Student: The target is a polyketide cyclase/dehydrase and lipid transport protein: MLKISFERKINADIEKSFDIITNFENFQKLFPEFYPSILIKSVRDESSLVAEHLKLHDSEFIIMSKHFFSRPHTHEMRVVGGDIKGSSINEIFSSEDGKTTLKVIAELDVKSSRFSKNNSYKDSLNKLYDKMISEIEKS

The starting design is a 64-residue minibinder: LSEFIKDILDNAPPEYSGLKEQILKARREAEEEKKKTGSEKEKKKIKTALYPKIFFLLIKYGIL

Co-folded model of the target and the binder:
Amino acid sequence: MLKISFERKINADIEKSFDIITNFENFQKLFPEFYPSILIKSVRDESSLVAEHLKLHDSEFIIMSKHFFSRPHTHEMRVVGGDIKGSSINEIFSSEDGKTTLKVIAELDVKSSRFSKNNSYKDSLNKLYDKMISEIEKS
Amino acid sequence: LSEFIKDILDNAPPEYSGLKEQILKARREAEEEKKKTGSEKEKKKIKTALYPKIFFLLIKYGIL
């Protein structure tokens, strides 16, 4: 299990930050280098089932994920089928002075025997969130 | 190749033979296109196009 965690300050309010980061319908259009394909299978009150093609570095993951929301503070993604089953990403949002602090905690069930690959996954995930934050801050 | 797709090709039951055939066809076509170019940029483009085809095949067959 590869563990990745980092924190970001977002120059936007918590509601805007949360709503953009959880709007998966736009991810294929906005971030196609990370989400070449995505399809929302079902929506419930505070959860969604999503089919995702996730690309991190040069690795292609075809996954079924379940997403849990507590707007505007938490979003959890769990991989329930396909590649890297059992992986998770937790996003924790907090408000400070009208701006957002985002904490990301990812646990990826990738093959650990590839040490150089582990740094590439960490770097790729950090780049994804930098692009999401750029999108939040420009709009 | 994703481990999930490899598992489908190796282990999926006979009712998925059409899916396996379409995945294998898409892979063969991508490999033939890669042979026609020496450009790493074009090879990456061909790889990028392969996975969306497979993704939607998996949707079509109810696996995703």

How does it sit?

Tutor: Every structure and binding outcome here is a computed prediction, with no experimental measurement behind it. The binder's third helix lies across the target's strands. Its Tyr51 rests on target His53, Glu60 and Ile62, Phe55 covers a patch including target Ser37, Ala51 and His53, and Ile59 meets target Leu39. The binder's terminal Leu64 also lies against the strands, while Ser2, Glu3 and Phe4 hold the target loop at Asp83.

Student: What does Lys47→Asp/Ile59→Lys do? In helix 3, Lys47 grazes target Asp58 and Ile59 touches target Leu39.

Tutor: Predicted affinity is far lower, and no reliable pose emerges. Lysine may suit the nonpolar leucine poorly, and aspartate may repel target Asp58.

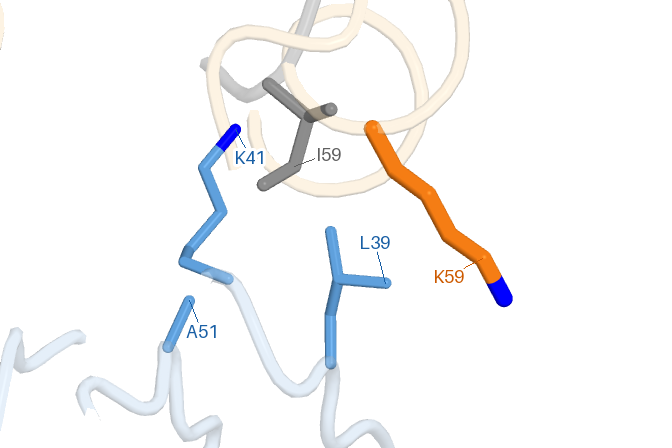
Ile59→Lys near target Leu39, Lys41 and Ala51, with the old side chain gray, the new one orange and target residues blue. The close-ups each come from a single predicted structure, whose polar contacts are dashed; the discussion ignores those that don't recur across predictions.

Student: And Glu3→Pro/Phe4→Ala, in helix 1? Both original backbones hydrogen-bond to target Asp83, and Phe4 lies against target Ile62, Gly82 and Asp83.

Tutor: This variant ranks far lower and cannot be placed with confidence. Proline lacks a backbone NH and alanine lacks the ring, so either could loosen this end.

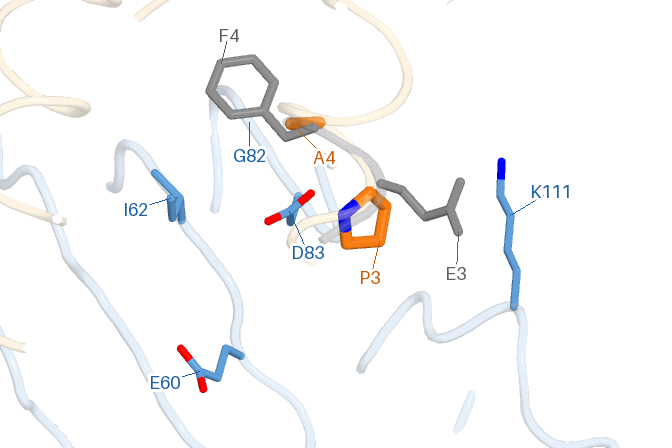
Glu3→Pro/Phe4→Ala beside target Ile62, Gly82 and Asp83.

Student: What about Ser17→Asp/Phe56→Gln/Ile59→Leu? Ser17 in helix 2 has no stable contact, Phe56 brushes target Ser37, and Ile59 meets target Leu39.

Tutor: Predicted affinity increases, making this the reference, the design that subsequent variants build on and are compared with. Leu59 keeps the contact with target Leu39, Asp17 and Gln56 have no lasting partners, and Phe55 loses target Ile38 and Leu39. These contacts don't explain the gain.

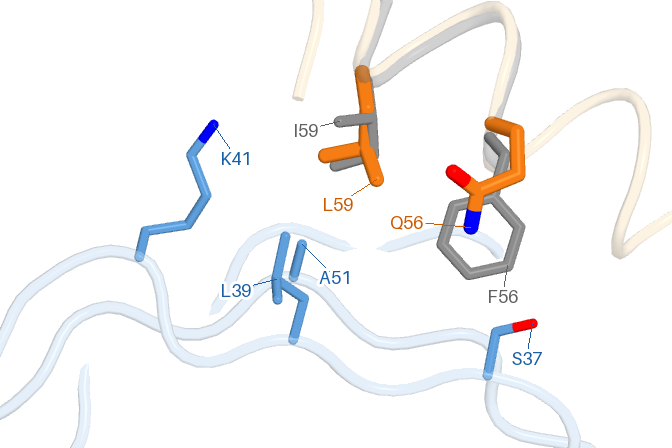
Phe56→Gln/Ile59→Leu with target Ser37, Leu39, Lys41 and Ala51.

Student: Consider Phe4→Met/Leu64→Tyr. Phe4 sits at the target's Asp83 loop. Leu64 touches target Ala51, Ile62 and Met64, and its backbone hydrogen-bonds to target Lys41.

Tutor: It is predicted to bind much more weakly, with no dependable pose. Methionine may replace a flat ring poorly, or tyrosine may crowd the leucine's site.

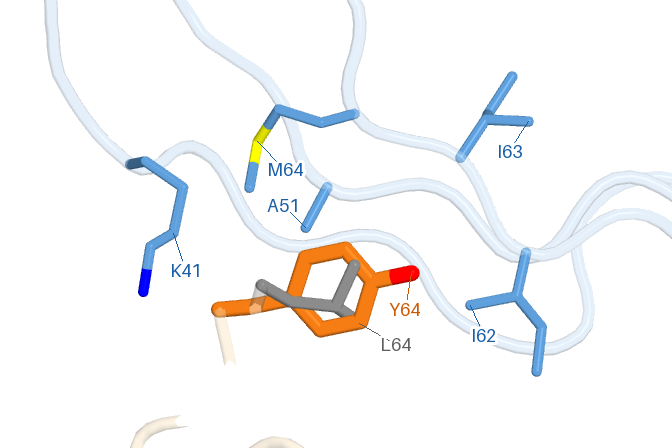
Leu64→Tyr among target Lys41, Ala51, Ile62 and Met64.

Student: How does Phe4→Ala/Tyr61→His fare? Unlike Phe4, Tyr61 in helix 3 has no consistent target contact.

Tutor: It is a far poorer predicted binder, and its placement is uncertain. Losing the Phe4 ring is a plausible cause, though Tyr61 could matter to the binder's fold.

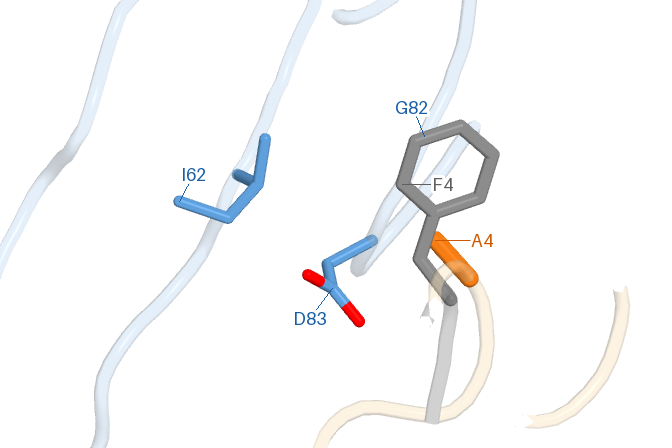
Phe4→Ala, overlaid on the earlier pose, by target Ile62, Gly82 and Asp83.

Student: Take Thr48→Glu/Phe55→Leu, in helix 3. Thr48 hydrogen-bonds to target Lys55, while Phe55 covers target Ser37, Ala51, Glu52, His53 and Ile62.

Tutor: It ranks about the same, so the reference stays. Glu48 has no steady partner, and Leu55 trades target His53 and Ile62 for Ile38 and Leu39. Binder Tyr51 shifts toward target Pro36, and Leu64 loses its backbone bond. New packing may offset the losses.

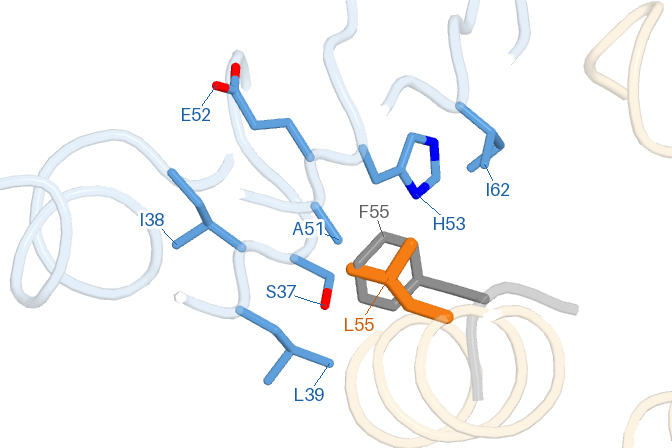
Phe55→Leu amid target Ser37, Ile38, Leu39, Ala51 and His53.

Student: And Glu3→Asp/Tyr51→Phe/Pro52→Ile? Glu3's backbone bonds to target Asp83, Tyr51 rests on target His53, Glu60 and Ile62, and Pro52 skims target Ser37 and His53.

Tutor: Predicted affinity decreases sharply, leaving no trustworthy pose. The missing hydroxyl or the bulkier isoleucine might be responsible, but the substitutions can't be separated.

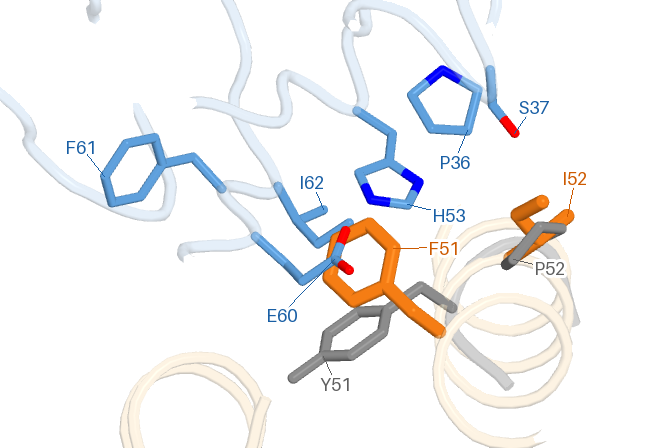
Tyr51→Phe/Pro52→Ile, overlaid on the earlier pose, near target Ser37, His53, Glu60 and Ile62.

Student: What happens with Ser2→Tyr/Phe4→Asn/Thr48→Tyr? Ser2 and Phe4 engage target Asp83, and Thr48 bonds to target Lys55.

Tutor: The variant ranks far lower, without a settled pose. Bulky rings replace small hydrogen-bonding groups and a polar amide replaces a nonpolar ring, any of which could spoil the fit.

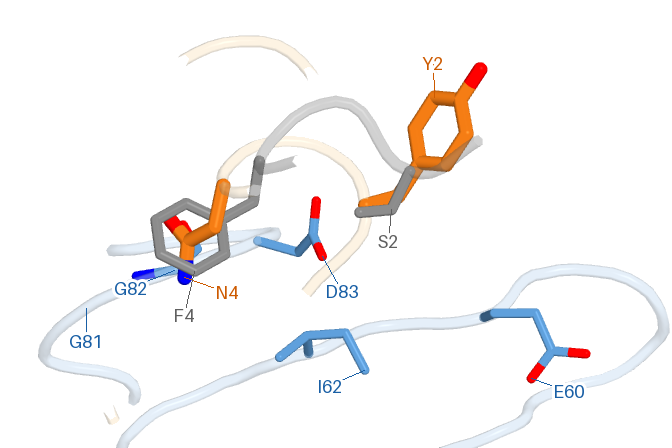
Ser2→Tyr/Phe4→Asn, overlaid on the earlier pose, beside target Ile62, Gly82 and Asp83.

Student: What of Phe4→His/Ile5→Leu? Phe4 contacts target Ile62 and the Asp83 loop, while neighboring Ile5 has no regular contact.

Tutor: Predicted affinity is much lower, and the pose is unresolved. Histidine keeps a ring, but perhaps one too polar for target Ile62. Leu5 may contribute too.

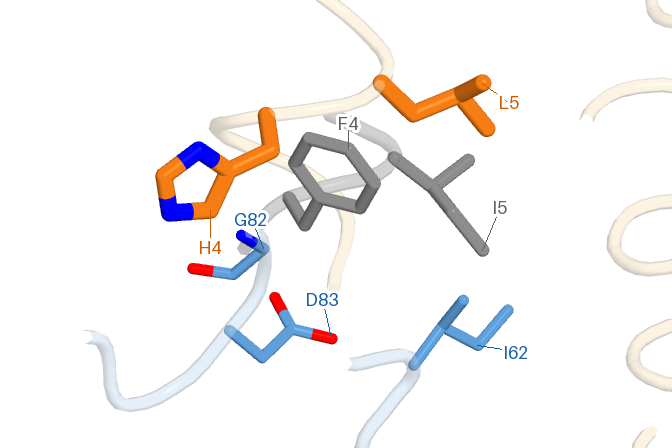
Phe4→His/Ile5→Leu with target Ile62, Gly82 and Asp83.

Student: And Leu59→Trp/Ile63→Asp? Leu59 leans on target Leu39, and Ile63, in the binder's tail, just reaches target Met64.

Tutor: That is a much poorer predicted binder, with no convincing placement. Tryptophan may be too large, and aspartate brings charge toward a nonpolar surface.

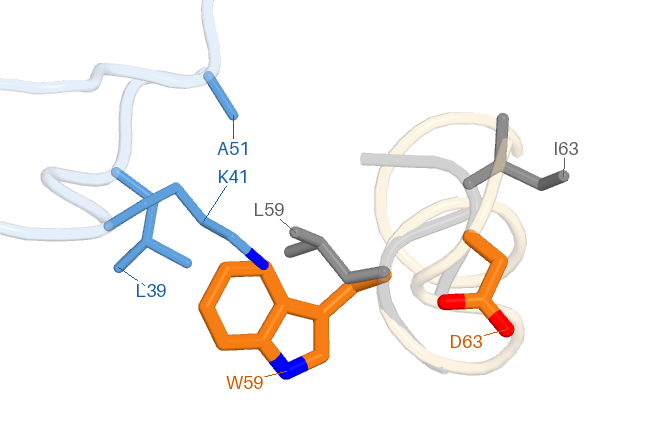
Leu59→Trp/Ile63→Asp, overlaid on the earlier pose, with target Leu39, Lys41 and Ala51.

Student: How about Phe4→Ala/Gln56→Asn? Phe4 lies on the target loop, and Gln56 has no stable partner.

Tutor: It is predicted to bind far more weakly, again without a reliable pose. The change at 56 is mild, which suggests that this reference depends on the ring at 4.

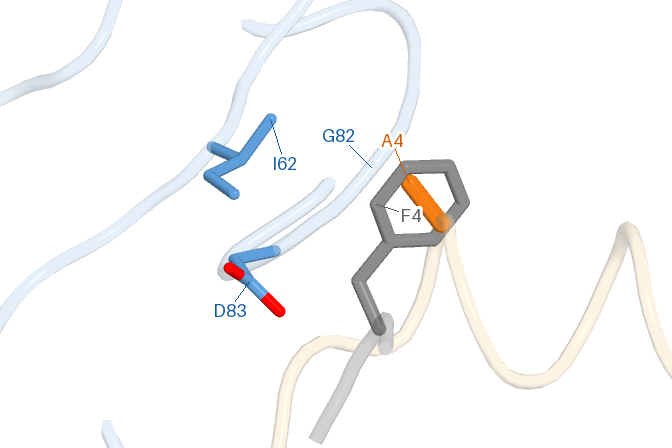
Phe4→Ala next to target Ile62, Gly82 and Asp83.

Student: What does Phe4→Tyr/Pro52→Ser do? Phe4 touches target Ile62, Gly82 and Asp83, and Pro52 grazes target Ser37 and His53.

Tutor: Predicted affinity is far higher, and this becomes the reference. Tyr4 keeps the packing, although the backbone bonds from positions 3 and 4 disappear. Ser52 hydrogen-bonds to target His53, Lys44 gains a salt bridge with target Asp58, and Lys47 bonds to that aspartate's backbone. Removing proline may let helix 3 seat better, though neither substitution is seen alone.

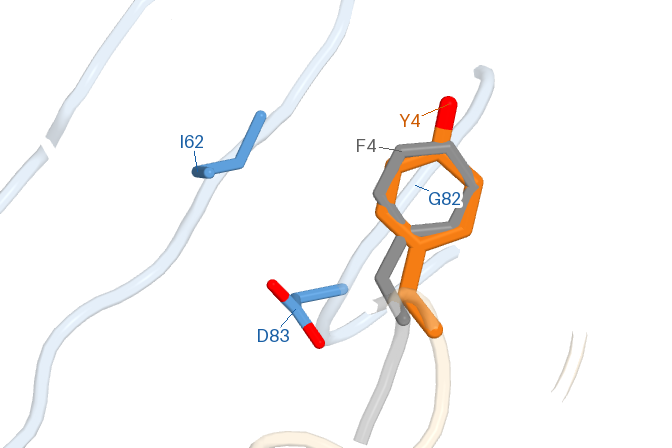
Phe4→Tyr against target Ile62, Gly82 and Asp83.

Student: Consider Ser52→Thr/Phe55→His/Leu64→Lys. Ser52 bonds to target His53, while Phe55 and Leu64 both touch target Ala51 and Ile62.

Tutor: It ranks far lower. Thr52 still bonds to target His53, and His55 keeps the ring's contacts while adding a hydrogen bond to target Ser37, as does Gln56. However, Lys64 disengages and Ile54 leaves target Ile62. Added polar bonds apparently cannot replace nonpolar packing here.

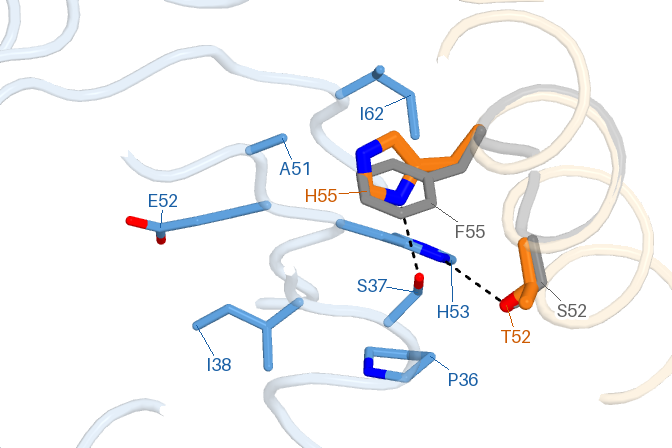
Ser52→Thr/Phe55→His among target Ser37, Ala51, His53 and Ile62.

Student: And Glu3→Pro/Tyr4→Ala/Lys35→Ala? Glu3 brushes target Asp83 and Lys111, Tyr4 covers target Ile62, Gly82 and Asp83, and Lys35 in helix 2 has no steady contact.

Tutor: Predicted affinity is about unchanged, and the reference stays. Pro3 grazes target Asp83, while Ala4 touches that loop and bonds to it through its backbone. Positions 4 and 54 both lose target Ile62. Perhaps a better-anchored helix 3 now makes the ring dispensable.

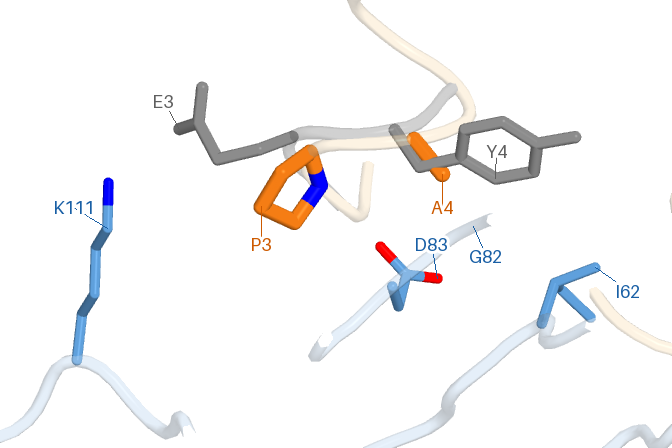
Glu3→Pro/Tyr4→Ala near target Ile62, Gly82, Asp83 and Lys111.

Student: What about Lys44→His/Phe55→Tyr? Lys44 pairs with target Asp58, and Phe55 sits on the target's strands.

Tutor: Predicted affinity decreases steeply, and no clear pose remains. Mostly neutral histidine would likely forfeit the salt bridge, and the added hydroxyl may not fit against the strands.

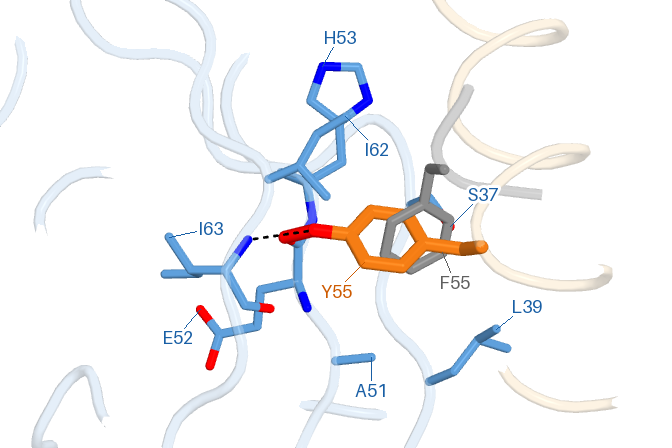
Phe55→Tyr amid target Ser37, Ala51, Glu52, His53 and Ile62.

Student: Take Ile54→Thr/Phe55→Ile. Both original residues touch target Ile62, with Phe55 spanning across to target Ser37.

Tutor: This is a far poorer predicted binder. Thr54 hardly reaches target Ile62, and Ile55 retains only target His53. Despite some new packing elsewhere, the Lys44 salt bridge breaks and Lys47 nears the like-charged target Lys55. The shorter, branched side chain at 55 and the polar one at 54 probably cover the patch poorly.

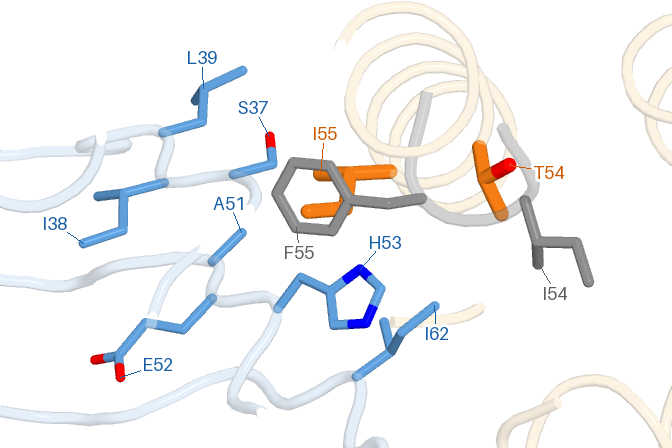
Ile54→Thr/Phe55→Ile with target Ser37, Ala51, His53 and Ile62.

Student: What if Glu3→Pro/Tyr4→Ala, at the target's Asp83 loop, comes with binder Lys35 left intact?

Tutor: It ranks level with the reference, which stays. Ala4 again holds the loop without reaching target Ile62, so the substitution at 35 seems immaterial. The same proline and alanine are very costly in the starting design, showing that their effect depends on the rest of the binder.

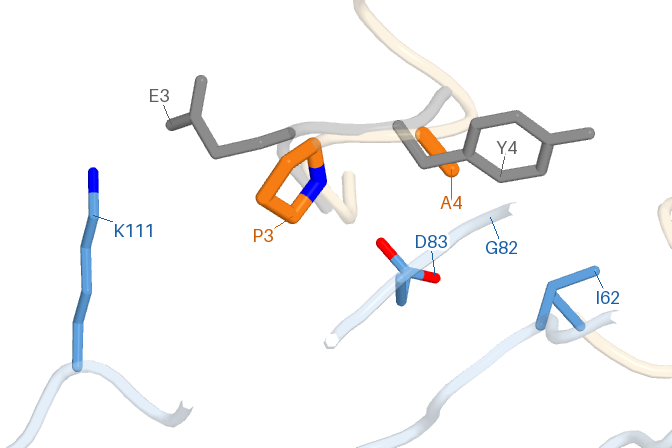
Glu3→Pro/Tyr4→Ala beside target Ile62, Gly82, Asp83 and Lys111.

Student: And Lys44→Pro/Phe55→Ser/Gln56→His? Lys44 pairs with target Asp58, Phe55 covers the strands, and Gln56 skims target Ser37.

Tutor: It is predicted to bind much more weakly. Pro44 and His56 make no lasting contact, and Ser55 reaches only target Ile62, which Tyr4 loses. The missing ring and salt bridge probably both hurt, and proline may distort the helix.

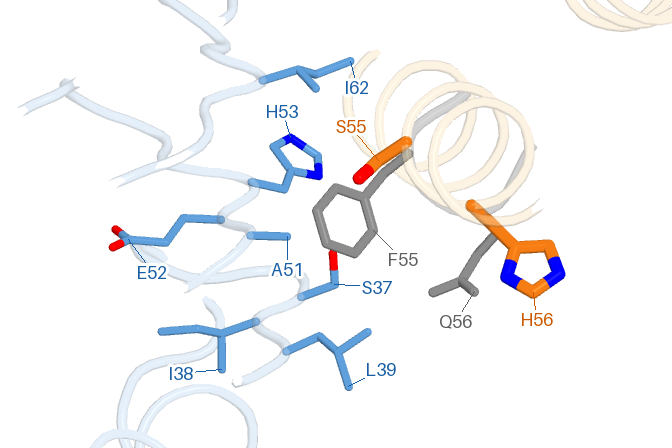
Phe55→Ser/Gln56→His near target Ser37, Ala51, His53 and Ile62.

Student: How does Thr48→His/Gln56→Asp fare? Thr48 lies against target Pro36 and Glu60 and hydrogen-bonds to target Lys55 and Glu60, while Gln56 brushes target Ser37.

Tutor: Predicted affinity is far lower. His48 keeps target Pro36 and the Glu60 bond but loses target Lys55, and Asp56 has no steady partner. Ser52's bond to target His53 and Lys47's packing against target Glu60 also vanish. The larger histidine may disturb this polar network, though Asp56 could share the blame.

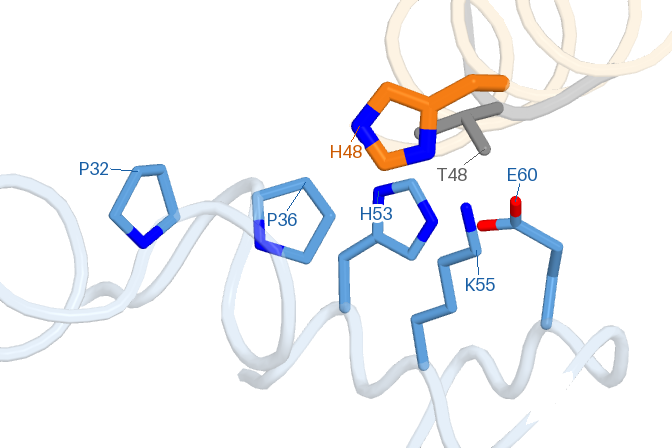
Thr48→His among target Pro36, His53, Lys55 and Glu60.

Student: Which design ranks highest overall?

Tutor: The one carrying Phe4→Tyr/Ser17→Asp/Pro52→Ser/Phe56→Gln/Ile59→Leu, which is predicted to bind far more tightly than the start: LSEYIKDILDNAPPEYDGLKEQILKARREAEEEKKKTGSEKEKKKIKTALYSKIFQLLLKYGIL

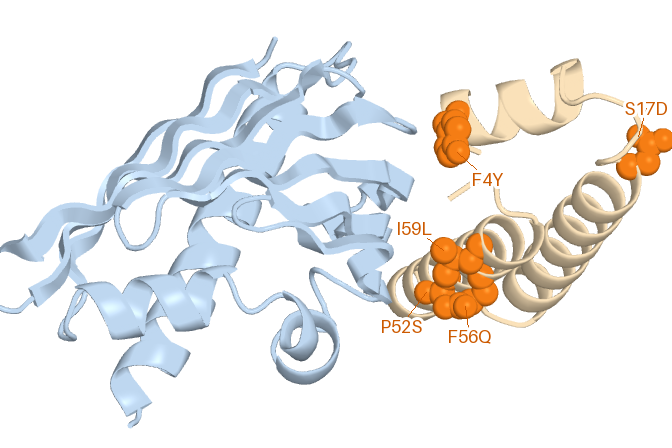
The whole final complex, with the target pale blue, the binder pale orange and side chains that differ from the start as orange spheres.

Student: So what does this target want from a binder?

Tutor: The predictions favor nonpolar cover over target Leu39, Ala51, Ile62 and Met64, supplied by binder Tyr51, Ile54, Phe55, Leu59 and Leu64. Alongside it, they favor Lys44 and Lys47 facing target Asp58, and small hydroxyl side chains at 48 and 52 bonding to target Lys55, Glu60 and His53. At the target's Asp83 loop, they favor Ser2 with phenylalanine or tyrosine at 4, although alanine is tolerated in the design carrying Ser52.

They disfavor charge or extra bulk at binder positions 59 and 64, rings at 48, and replacing Lys44. At 55, only leucine appears in a variant that holds its rank, while histidine, tyrosine, isoleucine and serine all accompany large losses. Because the substitutions come in groups, these preferences for single positions remain inferences.